Mutating a minibinder against a DUF3240 domain-containing protein

The target is a DUF3240 domain-containing protein from Bacteroidia.

Target sequence: MKLIYCTCNVSMLETLVEIIEEEKISEYQIVEQVLAKSRRSEPRLNTAVWPGYNSAVFMQVNDEEKVINFVNRIKEVNGSIFNPAELITVCVWKLDDYIFE

Starting binder sequence: NPRLNKMLVNIVRVQGKLMAERIAALPPDEAREAIRKLDEMIELAKKGELTKEIFNGHFDRIFELLAQ

Co-folded model of the target and the binder:
């Protein structure tokens, strides 16, 4: 079981959800607004030119092929962006325990 | 590439929604210019003709209008 955590500008949220659905990931939670800063790039809040806020999505995925395919789709998207404000950040880690309702 | 086209339409549409009240508060000529640039980007994206240069240039101009 893996937890996938993504953050992006809210303008990329619809694209991110479309990818999640296309990859058949059935369990995810959206936090529409988060404050985010990256230590390796300019903070998104540091540019006055990109309005809006960041969003986050948590995904619980038991199928390792789906995890691999999802990460590869995000790499493809990030290779196609026109502006760094559109980058999707992805973190993946193993869950020691998972209980759902 | 249809996926890129759809992604660009989504970006422009959402950014337009986020700026809508600020655009409406501009002087009428500047509001019309901002709206025209958003609409042009959507039309170009649907045709697969929206370039990085047009995308960033149009957003730069819109944000310049909003910053005054």
């Amino acid at each position: 079981m893996k937890l996938i955590y993504c953050t992006c500008n809210v303008s990329m949220l619809e694209t991110l959800v479309e990818i999640i659905e296309e990859e058949k990931i059935s369990e995810y939670q959206i936090v529409e607004q988060v404050l985010a800063k990256s230590r390796r790039s300019e903070p998104r809040l540091n540019t006055a030119v990109w309005p809006g806020y960041n969003s986050a999505v948590f995904m619980q995925v038991n199928d390792e092929e789906k995890v691999i395919n999802f990460v590869n789709r995000i790499k493809e998207v990030n290779g196609s962006i026109f502006n760094p404000a559109e980058l999707i950040t992805v973190c993946v880690w193993k869950l020691d325990d998972y209980i759902f309702e | 590439n249809p996926r890129l086209n759809k992604m660009l339409v989504n970006i422009v549409r959402v950014q337009g929604k986020l700026m809508a009240e600020r655009i409406a508060a501009l002087p009428p000529d500047e509001a019309r210019e901002a709206i025209r640039k958003l609409d042009e980007m959507i039309e170009l994206a649907k045709k697969g003709e929206l370039t990085k240069e047009i995308f960033n240039g149009h957003f730069d101009r819109i944000f310049e209008l909003l910053a005054q």

All structures here, and the binding effects judged from them, are computed rather than measured.

If the binder mutation Ile11 to Met were adopted, would it be worth keeping? No, predicted binding declines relative to the starting design. Ile11, in the first helix, packs against the target's Met12, Trp50 and Glu86. The mutant cannot be placed confidently on the target, but a flexible methionine may fill this space less snugly than a branched isoleucine.

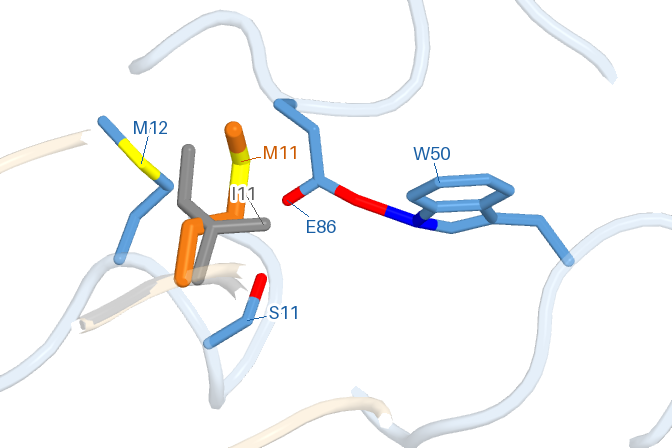
Ile11 to Met, with the old side chain in gray, the new one in orange, and target Ser11, Met12, Trp50 and Glu86 in blue. The close-ups each come from a single predicted structure, whose polar contacts are dashed; the text counts only contacts that most of the models share.

Can Met7 be changed to Ser without an expected loss of binding? No, binding is predicted to drop. Met7, also in the first helix, rests against the target's Met12 and Thr15. The mutant's position is uncertain, though serine is probably too short to keep that packing.

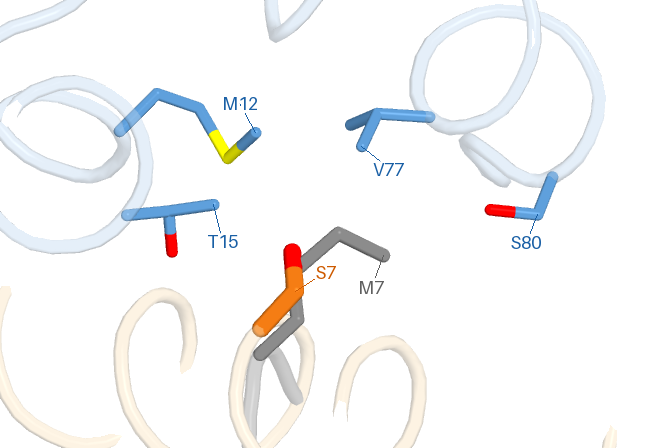
Met7 to Ser, with target Met12, Thr15, Val77 and Ser80.

Is the design predicted to bind worse than the running best after Ile11 to His? Yes, it is, and no reliable binding pose emerges. A flat, polar ring plausibly makes a poor substitute for isoleucine's hydrocarbon against the target's Met12 and Trp50.

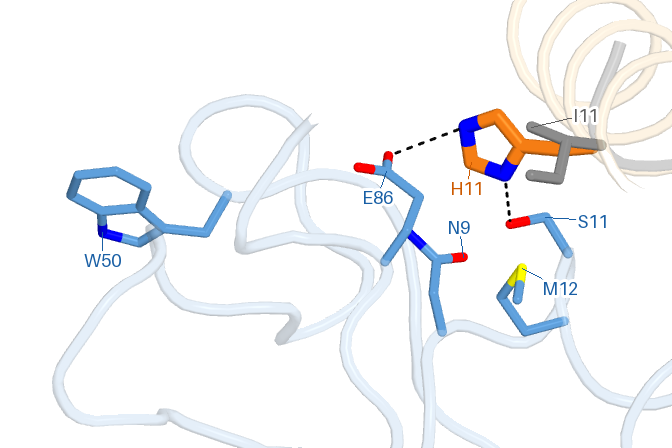
Ile11 to His, with target Met12, Trp50 and Glu86.

Would Gln15 to Thr give a stronger or weaker predicted binder? Weaker. From the first helix, Gln15 hydrogen-bonds to the target's Asn9 and Ser11 and packs against its Ser11, Trp50 and Pro51. The mutant's contacts are uncertain, but threonine, although polar, may lack the reach to replace these.

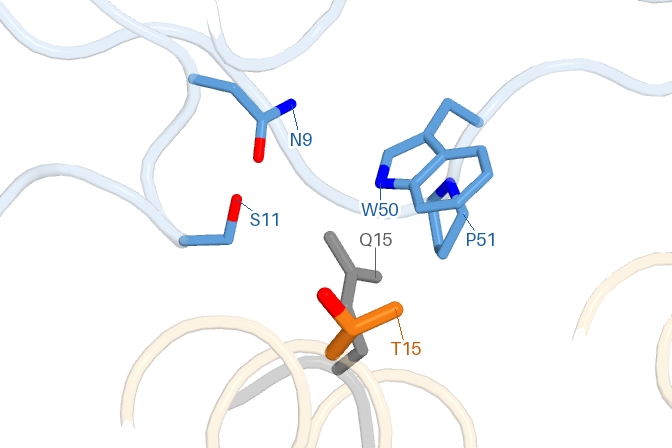
Gln15 to Thr, with target Asn9, Ser11, Trp50 and Pro51.

Does the Leu50 to His mutant outperform the running best in predicted binding? No, it falls far short. Leu50 lies in a binder loop and only grazes the target's Phe82, and the mutant has no dependable pose. So slight a contact does not explain the loss; the leucine may instead support the binder's own fold.

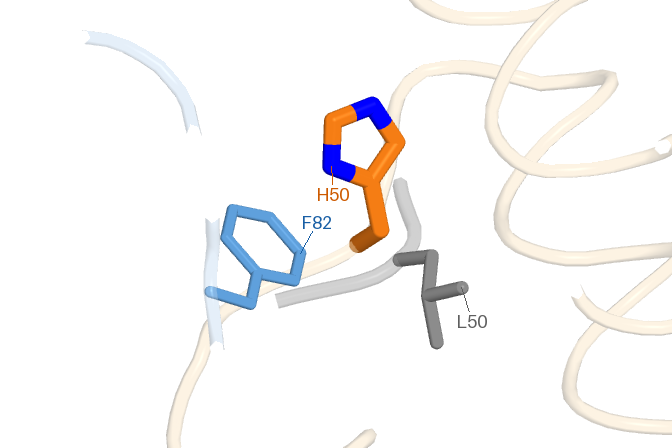
Leu50 to His, overlaid on the earlier design's pose, with target Phe82.

If Thr51 to Tyr were adopted, would it be worth keeping? No, predicted binding declines sharply. Thr51, in the same loop, makes only marginal contact with the target's Phe82, and the mutant cannot be positioned with confidence. The contacts leave the cause open, though the loop may not accommodate a large ring.

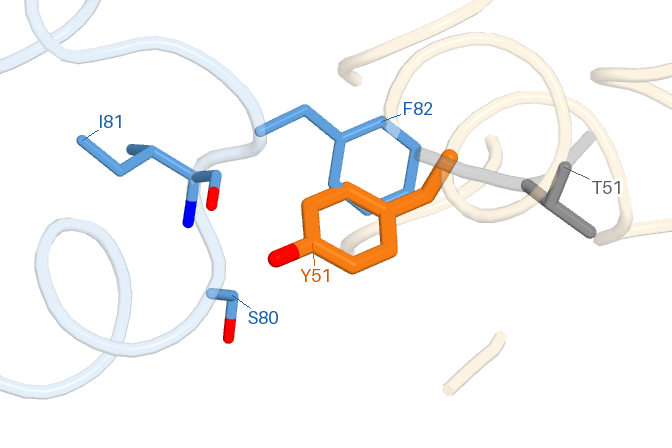
Thr51 to Tyr, overlaid on the earlier design's pose, with target Ser80, Ile81 and Phe82.

Can Lys6 be changed to His without an expected loss of binding? Yes, predicted binding holds about steady. Lys6, in the first helix, packs against the target's Glu18 and forms a salt bridge with it. Histidine hydrogen-bonds to the same glutamate, which appears to compensate. With no clear gain, the running best keeps lysine.

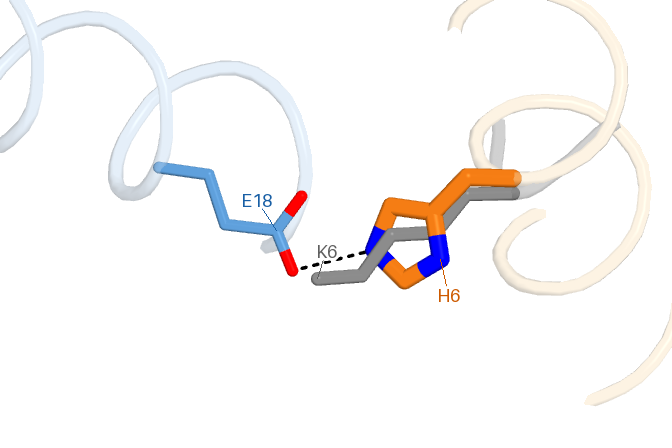
Lys6 to His, with target Glu18.

Is the design predicted to bind worse than the running best after Phe55 to Ile? Yes, far worse. Phe55, in the third helix, lies against the aromatic rings of the target's Trp50 and Phe82. The mutant yields no trustworthy complex, but the smaller isoleucine presumably cannot supply the same broad, flat surface.

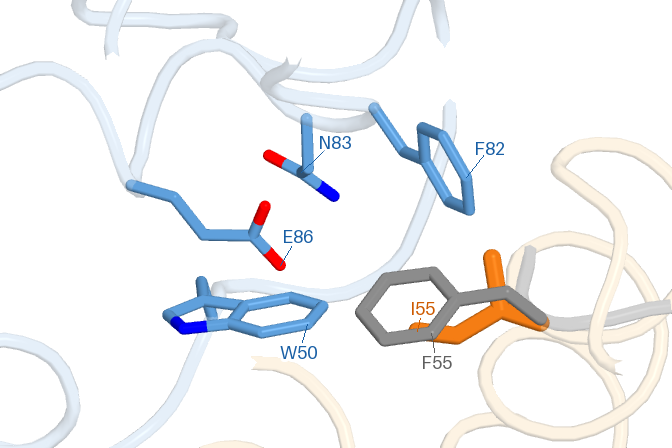
Phe55 to Ile, with target Trp50, Phe82, Asn83 and Glu86.

Would Leu8 to Glu give a stronger or weaker predicted binder? Much weaker. Leu8, in the first helix, makes a hydrophobic contact with the target's Phe82. Where the mutant sits is unclear, but burying a negative charge against that nonpolar ring would probably be costly.

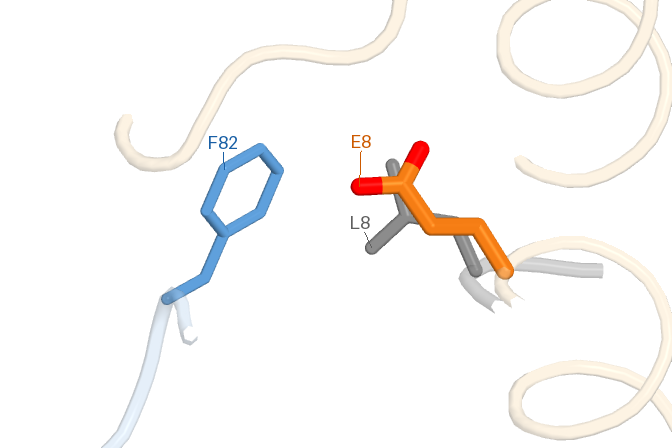
Leu8 to Glu, overlaid on the earlier design's pose, with target Phe82.

Does the Met7 to Arg mutant outperform the running best in predicted binding? Yes, and it replaces the starting design as the running best. Arginine keeps methionine's packing against the target's Met12 and Thr15 and extends it to Val77. It also hydrogen-bonds to the target backbone at Val77 and Ser80 and to the Ser80 side chain. Its long stem seems to do methionine's job while its tip reaches new polar partners. Elsewhere, the binder's Leu4 gains contact with the target's Phe82.

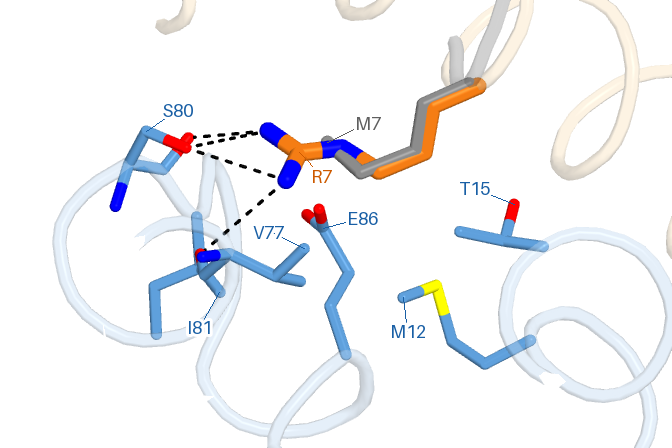
Met7 to Arg, with target Met12, Thr15, Val77 and Ser80.

If Asp60 to Glu were adopted, would it be worth keeping? Not especially; predicted binding barely changes. Asp60, in the third helix, just brushes the target's Ala48, while the longer glutamate packs against its Thr47. This contact seems to add little, and aspartate stays.

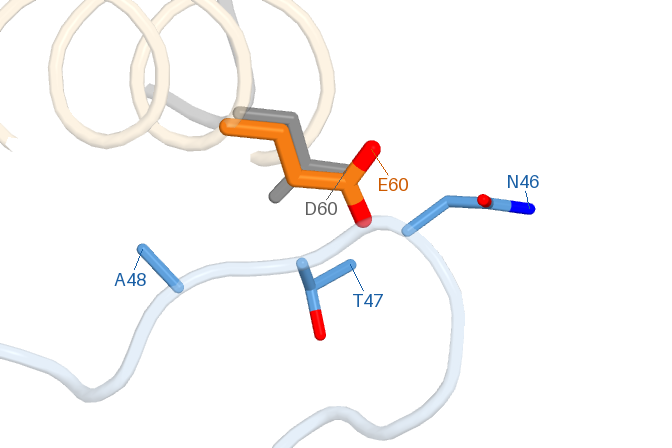
Asp60 to Glu, with target Asn46, Thr47 and Ala48.

Can Asn10 be changed to Arg without an expected loss of binding? Yes, binding is predicted to improve. Asn10, in the first helix, simply rests against the target's Glu14. Arginine retains that contact and adds salt bridges to the target's Glu14 and Glu18, so a long, positive side chain appears to suit this acidic patch. The binder's Lys6 loses its packing against that same Glu18. Arg10 joins Arg7 in the running best.

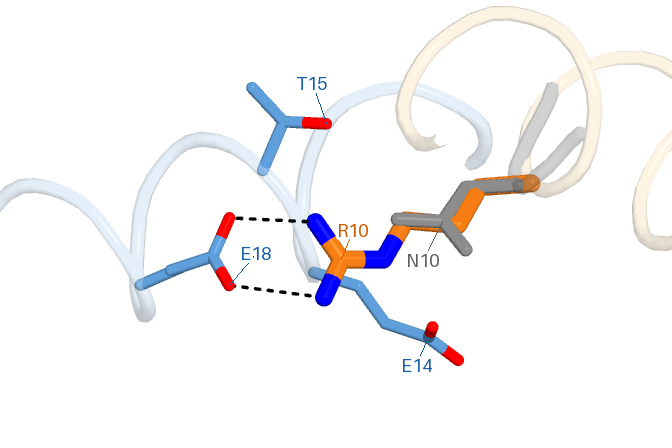
Asn10 to Arg, with target Glu14, Thr15 and Glu18.

Is the design predicted to bind worse than the running best after Arg10 to His? Yes, it is. Histidine touches and hydrogen-bonds to the target's Glu14, but the salt bridges to Glu14 and Glu18 disappear. Shorter and mostly uncharged, it probably complements these acids less well, even though the binder's Lys6 regains its packing against the target's Glu18.

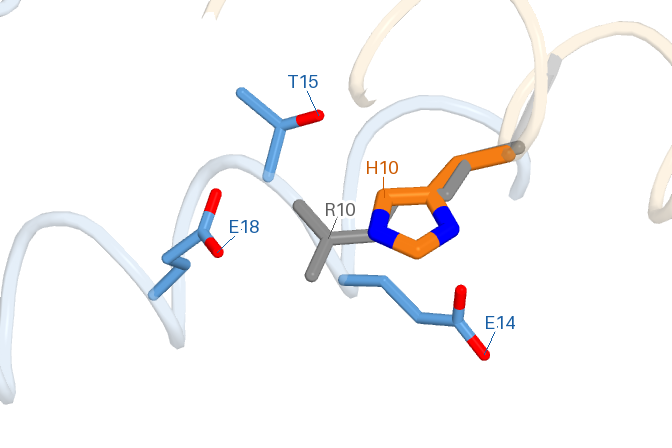
Arg10 to His, with target Glu14, Thr15 and Glu18.

Would Phe55 to Tyr give a stronger or weaker predicted binder? Stronger. The ring stays against the target's Phe82, trades contact with its Trp50 for contact with its Glu86, and gains a hydrogen bond to that glutamate. The likely advantage is that tyrosine preserves aromatic packing while offering a hydroxyl to the carboxylate. Tyr55 is carried forward with Arg7 and Arg10.

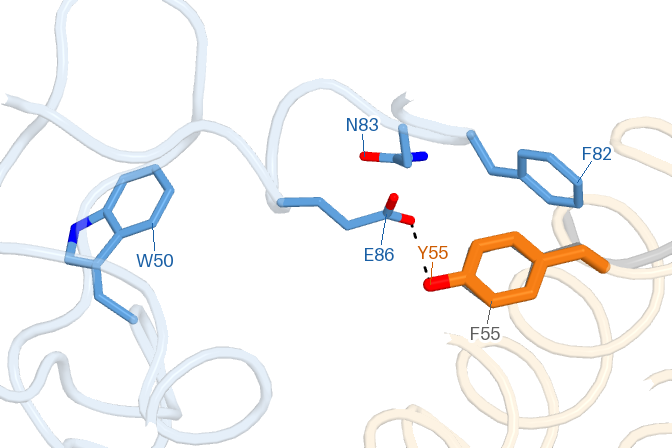
Phe55 to Tyr, with target Trp50, Phe82, Asn83 and Glu86.

Does the Arg7 to Tyr mutant outperform the running best in predicted binding? No, it underperforms by a wide margin. Tyrosine still meets the target's Thr15 and Val77, but loses the packing against Met12 and the hydrogen bonds to Ser80. New hydrogen bonds, from the tyrosine to the target's Arg73 and from the binder's Arg10 to the target's Thr15, do not make up the difference. A rigid ring apparently cannot follow arginine's path.

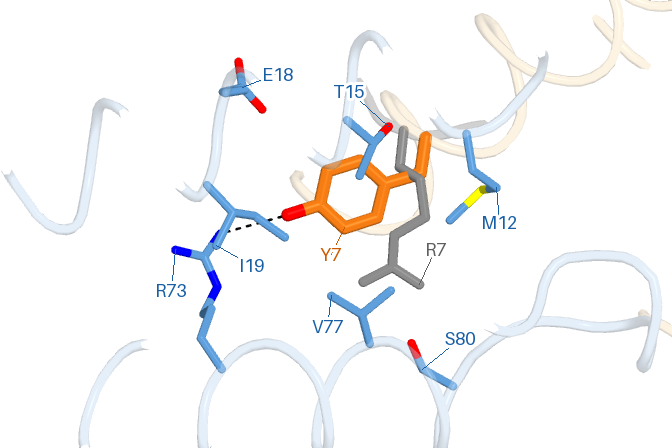
Arg7 to Tyr, with target Met12, Thr15, Arg73, Val77 and Ser80.

If Arg7 to Gln were adopted, would it be worth keeping? No, predicted binding declines. Glutamine lies against the target's Met12 and Thr15, much as the original methionine does, but gives up the Val77 contact and the Ser80 hydrogen bonds. This suggests that a polar tip needs arginine's reach to help here.

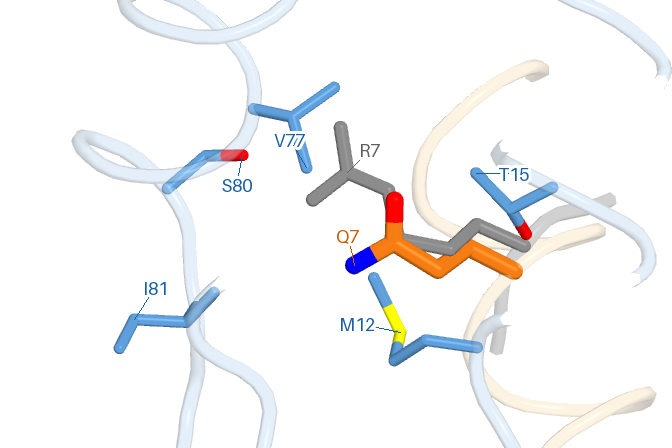
Arg7 to Gln, with target Met12, Thr15, Val77 and Ser80.

Can Ile11 be changed to Leu without an expected loss of binding? No, binding is predicted to drop. Both side chains contact the target's Ser11, Met12 and Glu86, but their neighbors are affected: the binder's Arg7 loses its packing against the target's Met12, and the binder's Val14 against the target's Val10. The binder's Arg3 also switches its salt bridge from the target's Glu22 to Glu76 and comes against the target's Arg73. Leucine's different branching may shift how the helix sits.

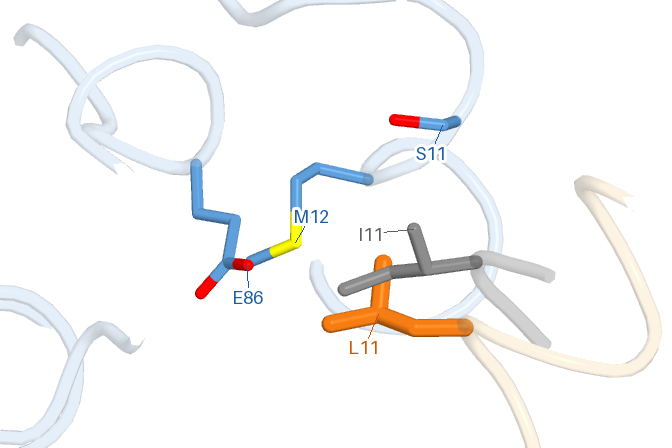
Ile11 to Leu, with target Ser11, Met12 and Glu86.

Is the design predicted to bind worse than the running best after Ala67 to Ser? No, it comes out about the same. This position lies in the third helix near the binder's C-terminus, where neither residue makes a lasting contact with the target, which probably explains the indifference. Alanine stays.

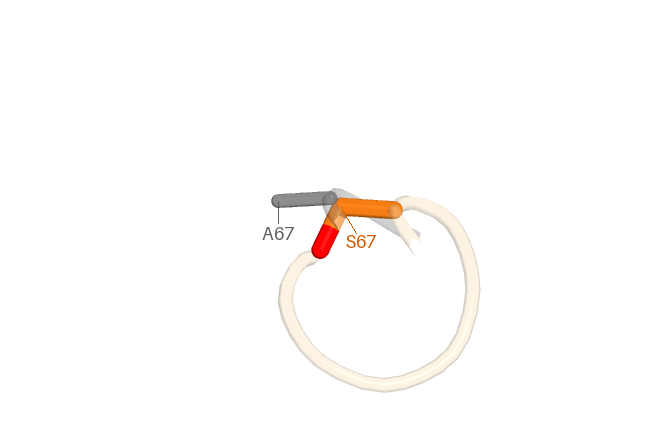
Ala67 to Ser, with no target residue close enough to be drawn.

Would Thr51 to Leu give a stronger or weaker predicted binder? Much weaker. The loop threonine hardly meets the target's Phe82 and the mutant has no reliable placement, so the contacts again offer no explanation. Since leucine and tyrosine both fare badly, the loop may depend on threonine's small size or on the position of its hydroxyl.

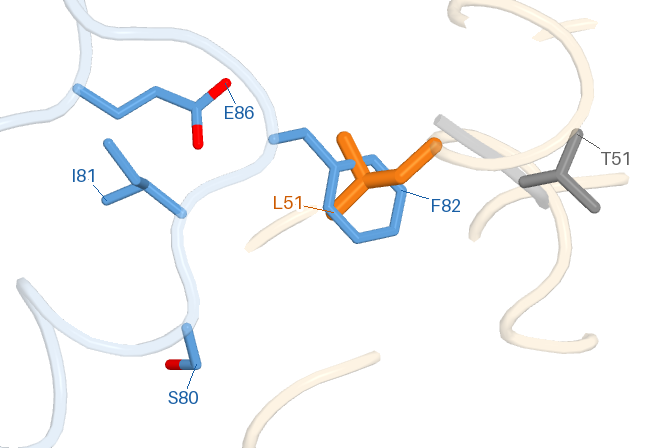
Thr51 to Leu, overlaid on the earlier design's pose, with target Ser80, Ile81, Phe82 and Glu86.

The best design overall combines Met7 to Arg, Asn10 to Arg and Phe55 to Tyr. It is predicted to bind far better than the starting design, and its interface is modelled with confidence.

Final binder sequence: NPRLNKRLVRIVRVQGKLMAERIAALPPDEAREAIRKLDEMIELAKKGELTKEIYNGHFDRIFELLAQ

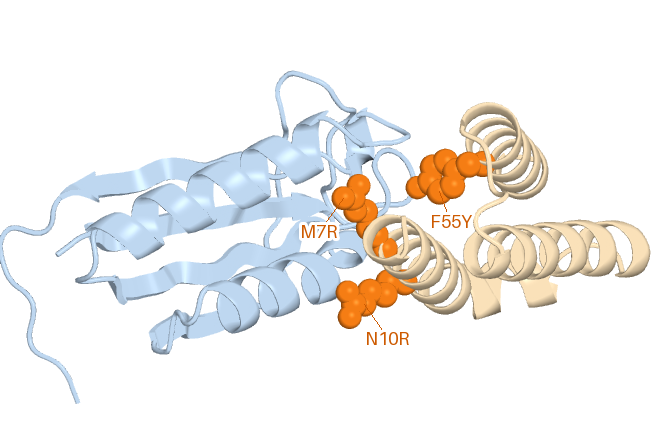
The final complex, with the target in pale blue, the binder in pale orange and the side chains that differ from the start as orange spheres.

Against this target, the predictions favor a binder whose first and third helices keep close packing while adding polar bonds. Binder position 7 does best with arginine, long and flexible enough to cross the target's Met12, Thr15 and Val77 and hydrogen-bond to its Ser80. Position 10 favors a long, positive side chain facing the target's Glu14 and Glu18. Position 55 favors an aromatic ring against the target's Phe82, with tyrosine adding a hydrogen bond to its Glu86.

The predictions also favor keeping the binder's hydrophobic Leu8, branched Ile11 and long, polar Gln15, although in the final model Gln15 only packs against the target's Ser11. The binder's Leu4, Lys52 and Asn56 gather around the target's Phe82, and the binder's Val14 and Leu18 meet the target's Val10 and Tyr53 respectively, but none of these is tested by mutation. Binder positions 6, 60 and 67 each tolerate the one substitution tried.

The changes to avoid in the binder, by these predictions, are shorter or aromatic side chains at position 7, histidine at 10, a negative charge at 8, threonine at 15, loss of the ring at 55 and even conservative replacements at 11. Its loop residues Leu50 and Thr51 are also best left alone, since every change tried there carries a large predicted cost despite their slight contact with the target.